Interviewer: This site on adenylate kinase from Carnobacteriaceae mixes greasy patches with charged side chains and exposed backbone. How does a 63-residue minibinder satisfy them all?

The target sequence is: MIIILVGAPGSGKGTVAERIQNKYEFPIVSSGEILRNEMKQETAIGKQVLSYVSSGKLVPDRIITALIKQKISKHQHKCSVVLDGYPRNLNQSLALEDITQTKQRVFYLDVPKDILKERLINRGRTDDTEKVIEQRFEVFLNETRPILDYYKRRDTLVRISGTSSDEIFRKIDALLSK

The starting binder is: MTKEELLKIARKLAAKQGIYQNIEPFDDGKGNFYLELENITKLSPEQQKFFEKLQKIVQKLAQ

Structure prediction before any mutation:
């Protein structure tokens, strides 16, 4: 099974992914880590990635999708994998359907907006005003809505409501342990 | 200037151009520092040009 975590900034997506990995030993396939490793190892793909990133351009979907396919295929057991940072748009979601027949389950981490704002301000990660923080959530929702709609129509989307990463993990854990 | 200070400045400058998507640090393991926009598939042409310029500025300041 392919597990996809979707959540706004401050939702605790990374913490939840770590807890899933620690309990179930599911590998985390992170798009950012894959790209970084290709660059560090100076592979042919890594040189292409460096060319895009160093000029401030987005890495083409075809490159990241090929790397994701490679990492998914390298897992030797039938166990689940956790995708982090992929898919990030509808085109990538459609591409994922083409590169694997493994069943997918998408967990949307639905944390109340006021809690997300508090976390972003208190962590000191940004000096943004509350108005800018609201714009960041609006952009996140607008970019994410097509993905959520797609997975909802496919009956693979599960909305997980909670206020802490521990609460959210417990709900996901209950669904995974069945 | 630290990577954290650079990142904070980069996020602020991007927000002034309407780039509200998440920006994360990204290094190549050789001491070069880059910015990556997370959860982003589309910037306007003007925003893309600004982010390309911002990337060059950050790389220069990180040296």
């Amino acid at each position: 099974m392919i597990i996809i975590l979707v959540g706004a900034p401050g939702s605790g997506k990374g913490t939840v992914a770590e807890r899933i990995q620690n309990k179930y030993e599911f590998p985390i396939v992170s798009s950012g880590e894959i790209l970084r490793n290709e660059m560090k190892q100076e592979t042919a793909i890594g040189k292409q990635v460096l060319s895009y990133v160093s000029s401030g351009k987005l890495v083409p979907d075809r490159i990241i999708t090929a790397l994701i396919k490679q990492k998914i295929s390298k897992h030797q057991h039938k166990c689940s994998v956790v995708l982090d940072g992929y898919p990030r748009n509808l085109n990538q979601s459609l591409a994922l359907e083409d590169i694997t027949q493994t069943k997918q389950r998408v967990f949307y981490l639905d944390v109340p907006k006021d809690i997300l704002k508090e976390r972003l301000i208190n962590r000191g990660r940004t000096d943004d005003t509350e108005k800018v923080i609201e714009q960041r959530f609006e952009v996140f929702l607008n970019e994410t809505r097509p993905i959520l709609d797609y997975y909802k129509r496919r009956d693979t989307l599960v909305r997980i409501s909670g206020t802490s990463s521990d609460e959210i993990f417990r709900k996901i854990d209950a669904l995974l342990s069945k | 200037m630290t990577k954290e200070e650079l990142l904070k400045i980069a996020r602020k400058l991007a927000a002034k151009q309407g780039i509200y998507q998440n920006i994360e640090p990204f290094d190549d393991g050789k001491g070069n520092f880059y910015l990556e926009l997370e959860n982003i598939t589309k910037l306007s042409p003007e925003q893309q040009k600004f982010f390309e310029k911002l990337q060059k500025i950050v790389q220069k300041l990180a040296q």

Designer: We can compare mutations in the binder. Every structure and binding outcome here is computed, not measured.

Interviewer: If the starting design acquires G29E, which way does predicted binding move?

Designer: Downward. This loop glycine only grazes target K40, and with glutamate there is no reliable pose. The loop may need glycine's small size or flexibility.

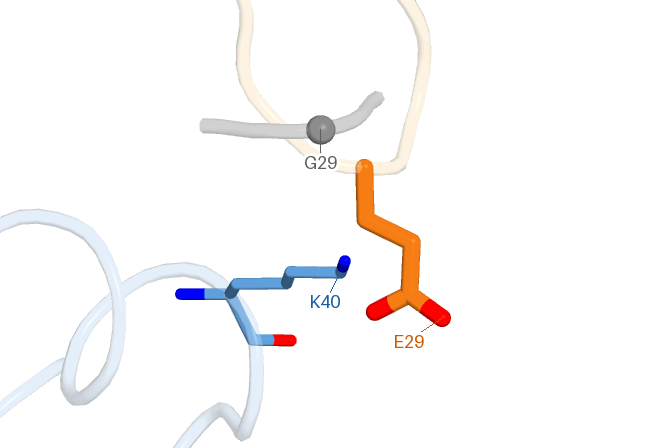
G29E near target K40, with the old side chain gray, the new one orange and target residues blue. These views use one predicted model apiece and draw its polar contacts as dashes; the text follows the consensus of the predictions, so the two can differ.

Interviewer: Would Y20H hurt the binder's grip?

Designer: Yes, it is predicted to weaken it. The loop tyrosine rests against target V132, Q135, R136 and V139, and its backbone hydrogen-bonds to R136. Histidine yields no dependable pose, perhaps because a smaller, more polar ring covers that patch poorly.

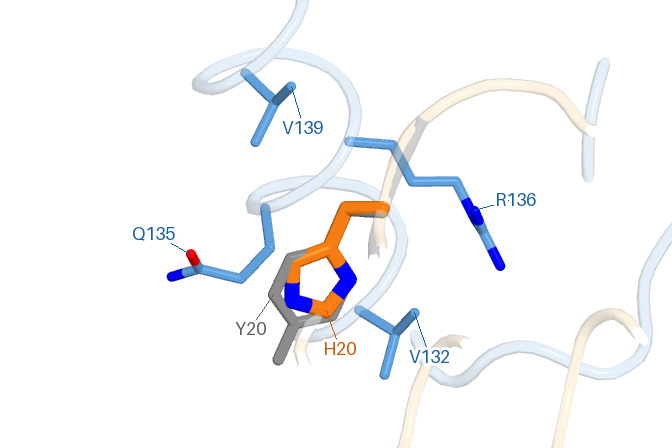
Y20H laid onto the earlier pose, beside target V132, Q135, R136 and V139.

Interviewer: Is G29W an improvement or a regression?

Designer: A predicted regression. Glycine's light touch on target K40 again gives way to an uncertain pose. Both an acid and an aromatic fare worse, suggesting that glycine itself matters.

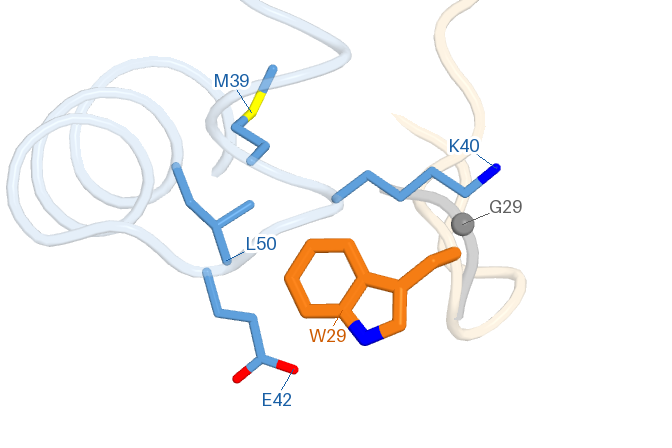
G29W with target M39, K40, E42 and L50.

Interviewer: True or false: E36M strengthens binding.

Designer: True, predicted binding improves greatly. On the second strand, glutamate barely reaches target L35 and R88, whereas methionine packs against L35, R36, M39 and V53. A flexible, nonpolar chain probably suits this largely greasy patch. Binder E38 also gains a salt bridge to target R36. This becomes the best design so far, and later variants keep building on it.

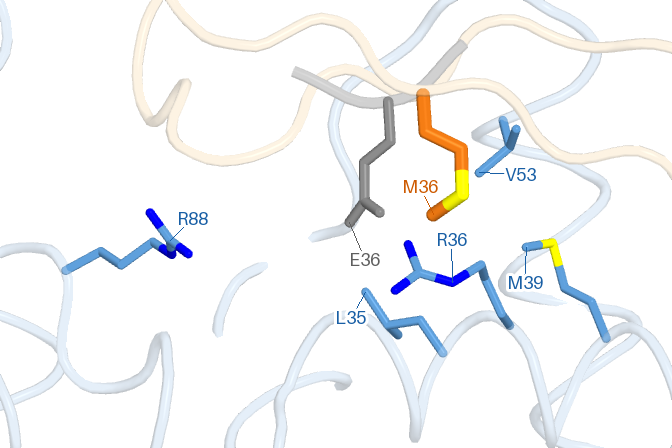
E36M with target L35, R36, M39, V53 and R88.

Interviewer: If L37I were the only difference, would binding remain the same?

Designer: No, it is expected to decrease. Either loop residue touches target L58, but binder I40 loses its own contact there. Branching nearer the backbone may shift the loop.

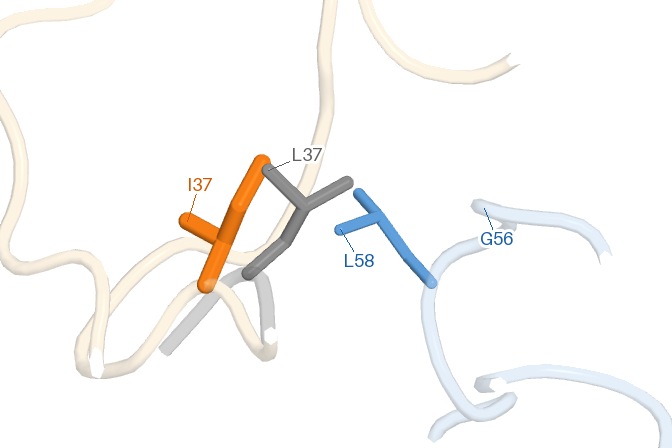
L37I beside target G56 and L58.

Interviewer: How does the variant with Y20D, E24G and M36E compare with the best design so far?

Designer: It falls far short in the predictions, with no credible pose. It gives up the tyrosine's and methionine's packing and the first strand's salt bridge from E24 to target R125. Their separate costs are unclear.

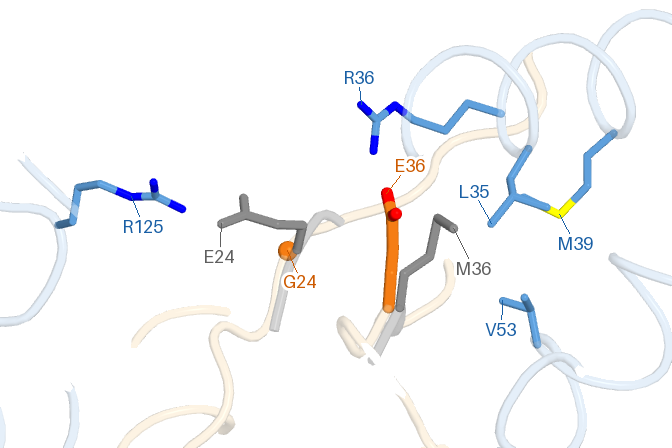
M36E and E24G laid onto the earlier pose, with target L35, R36, M39, V53 and R125.

Interviewer: With K12L, Q21G and E52K, where does binding go?

Designer: Down, most likely. Position 12, on the first helix, only skims the target either way. Loop residue Q21 loses its contacts with target V139 and E143, though glycine's backbone bonds to target R136. On the second helix, K52 puts positive charge beside target K57. Binder I40 also leaves target L58, so several causes are plausible.

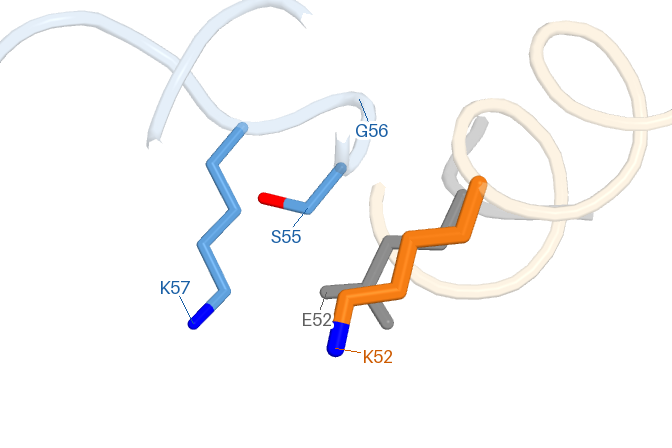
E52K beside target S55, G56 and K57.

Interviewer: Would K8P, R11E and Q48R together hurt binding?

Designer: Yes, the modelled loss is large. Proline may disturb the first helix, while E11 escapes the like charge of target R125 but merely brushes R136. On the second helix, R48 loses glutamine's hydrogen bond to the target's G56 backbone. Binder E38 also switches from target R36 to R88. No single mutation can be blamed.

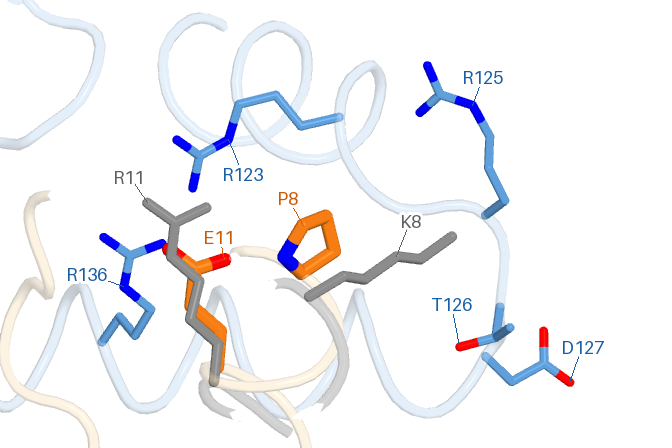
R11E and K8P with target R123, R125, T126, D127 and R136.

Interviewer: Are D28E, L37I and Q55E together an improvement or a regression?

Designer: A large predicted regression, leaving no reliable pose. Loop residue D28 has no steady contact to lose, and L37I is unfavorable alone. Q55, on the second helix, hydrogen-bonds to the target's V53 backbone, and glutamate lacks its donor group, which may add to the cost.

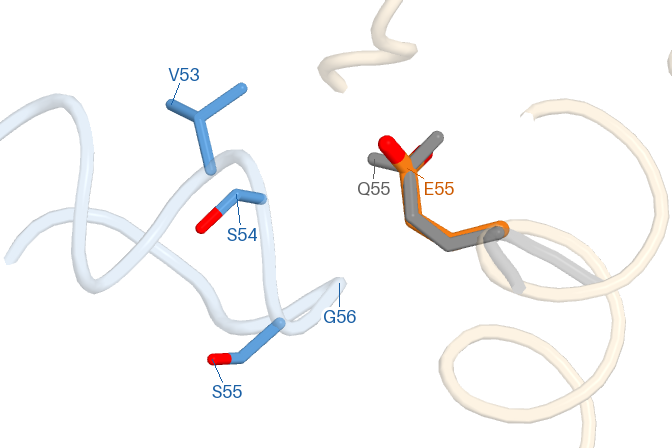
Q55E beside target V53, S54, S55 and G56.

Interviewer: True or false: F26I strengthens binding.

Designer: False; predicted binding gets much weaker. On the first strand, phenylalanine lies against target R36, M39 and K40, while isoleucine meets L35, R36 and M39. Despite new contacts elsewhere, binder M36 loses target R36 and M39, and binder E38 loses its salt bridge. The ring seems to keep its neighbors in position.

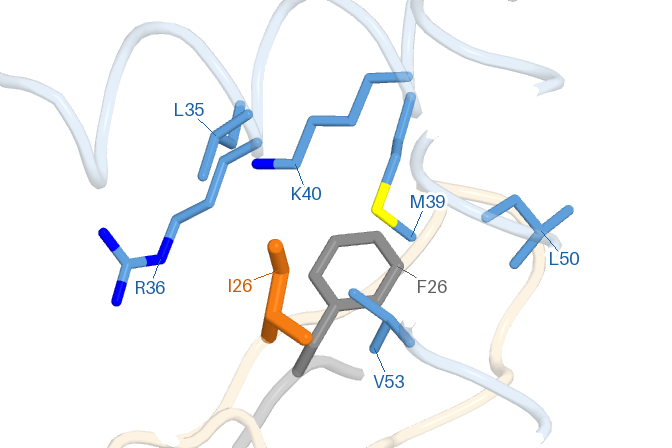
F26I with target L35, R36, M39, K40, L50 and V53.

Interviewer: With I9K, A15I and E52Q, would binding remain the same?

Designer: No, it is predicted to increase. Position 9 makes no steady contact either way. On the first helix, I15 packs against target V132, which alanine barely reaches, and binder K8 gains a hydrogen bond to target T126. Q52 keeps glutamate's contacts with target G56 and K57. The added packing may help, but no mutation is isolated. All three carry forward into the best design so far.

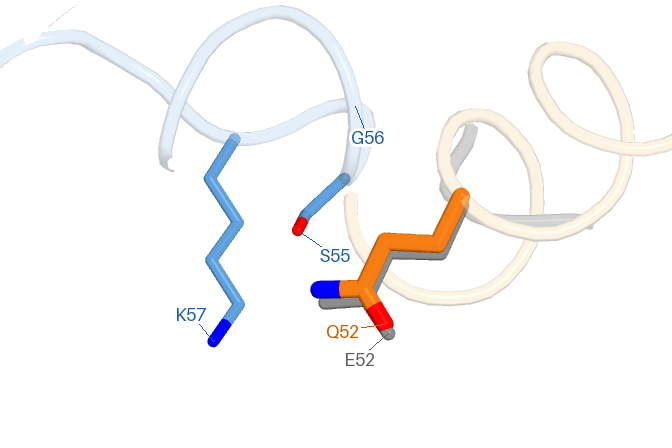
E52Q beside target S55, G56 and K57.

Interviewer: How does the variant with E38K, F51H and Q52Y compare?

Designer: Its predicted affinity falls far short, and its pose is uncertain. Lysine replaces the loop acid paired with target R36, inviting repulsion. The other mutations alter the second helix where it covers target G56 and K57, and may also contribute.

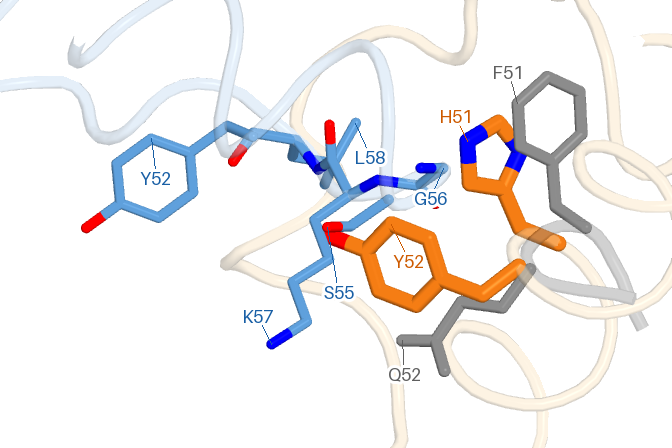
Binder mutations Q52Y and F51H laid onto the earlier pose, with the target's Y52, S55, G56, K57 and L58.

Interviewer: If the best design so far acquires N39D, which way does binding move?

Designer: Sharply downward, by prediction. The loop asparagine just brushes target R88, but aspartate sits near target E143, and the acids probably repel. Binder Q21 loses target V139 and E143, and binder L37 loses target L58, although binder E24 gains a salt bridge to target R125.

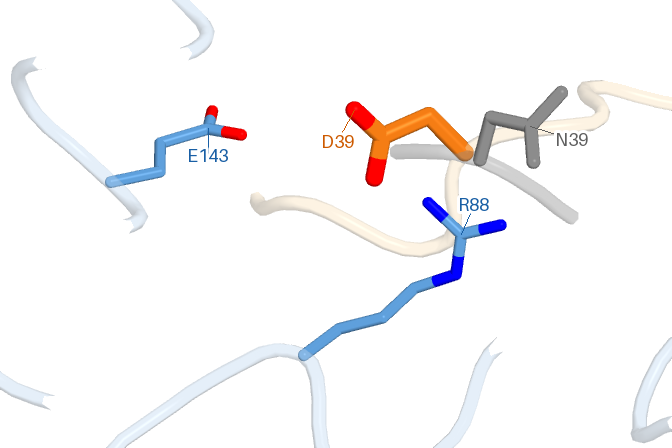
N39D with target R88 and E143.

Interviewer: Would I15M, Y34F and E38L together hurt the grip?

Designer: Yes, modelled binding weakens. M15 still touches target V132. On the second strand, F34 keeps target L50, V53 and S54 and adds M39. L38 trades the salt bridge to target R36 for contact with G32, and binder K8 loses its bond to target T126. The lost polar contacts may outweigh the extra packing.

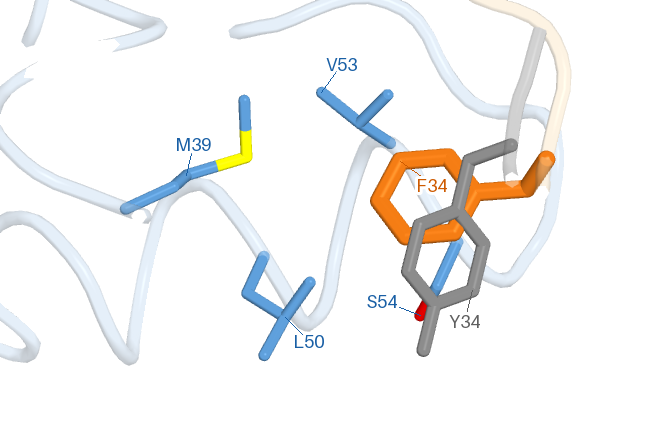
Y34F with target M39, L50, V53 and S54.

Interviewer: Is Q59Y an improvement or a regression?

Designer: Neither; it is predicted to perform on par. Near the second helix's end, glutamine hydrogen-bonds to the target's S54 backbone, while tyrosine makes no lasting contact. That bond appears dispensable, though the best design so far retains Q59.

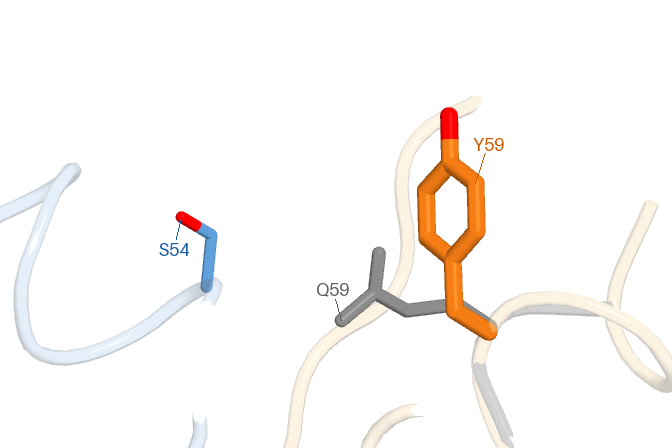
Q59Y beside target S54.

Interviewer: True or false: F26M, K30A and Q55F together strengthen binding.

Designer: False; predicted binding is far weaker, with no trustworthy pose. The variant removes the F26 ring, the loop's salt bridge from K30 to target E42, and the group on Q55 that bonds to target V53. Any of these could matter.

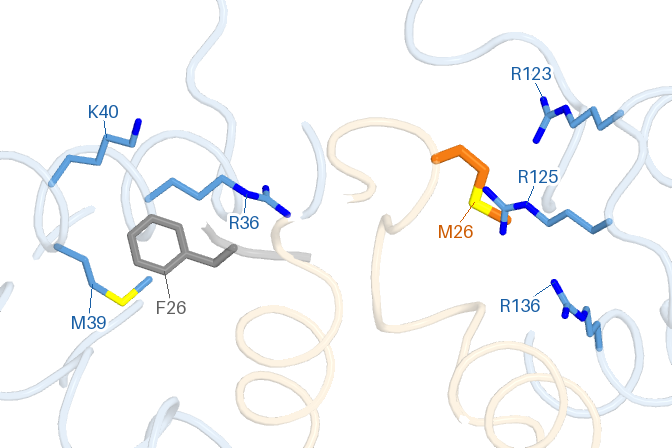
F26M laid onto the earlier pose, with target R36, M39, K40, R123, R125 and R136.

Interviewer: With R11Q, Y34T and Q48E, would binding remain the same?

Designer: No, it is expected to drop steeply. Q11 removes the like charge near target R125, but the shorter T34 loses target L50, which binder F26 picks up. E48 loses the bond to the target's G56 backbone, and binder K8 and Q52 lose target T126 and K57, respectively. These effects cannot be separated.

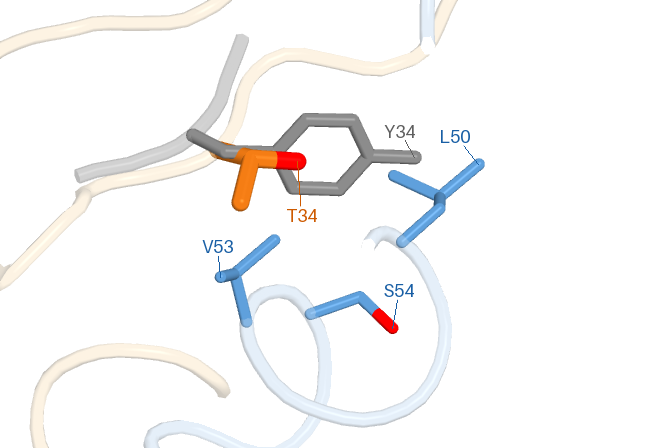
Y34T with target L50, V53 and S54.

Interviewer: Which design comes out best overall?

Designer: The one carrying E36M, I9K, A15I and E52Q. It is predicted to bind far better than the start, with a confidently modelled interface.

Its sequence is: MTKEELLKKARKLAIKQGIYQNIEPFDDGKGNFYLMLENITKLSPEQQKFFQKLQKIVQKLAQ

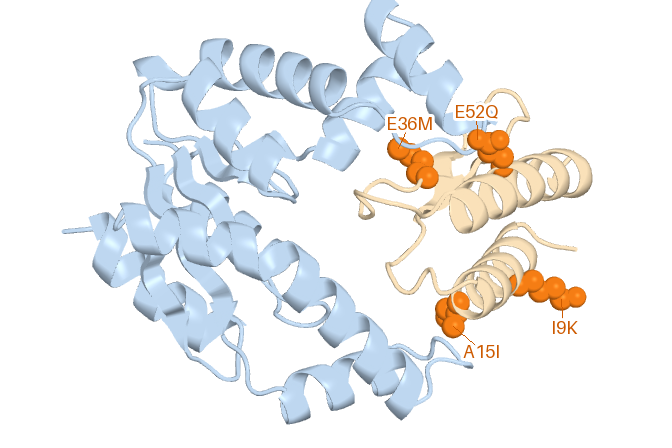
The final complex, with the target pale blue, the binder pale orange and side chains that differ from the start as orange spheres.

Interviewer: What does this target want from a binder?

Designer: The predictions favor nonpolar packing around target M39 and V53, with methionine at binder position 36 and phenylalanine at 26. They also favor tyrosine at 20 against target R136 and V139, leucine at 37 against target L58, and glycine at 29.

Evidence from combined mutations is less certain. It favors an aromatic at binder position 34, isoleucine at 15, glutamines at 48 and 55 bonding to target backbone, and E38 and K30 pairing with target R36 and E42. Position 59 looks more tolerant.

The predictions argue against an acid at binder position 36 or 39, and against isoleucine at 26 or 37. More tentatively, they disfavor lysine at 38 or 52, facing the target's own positive charges.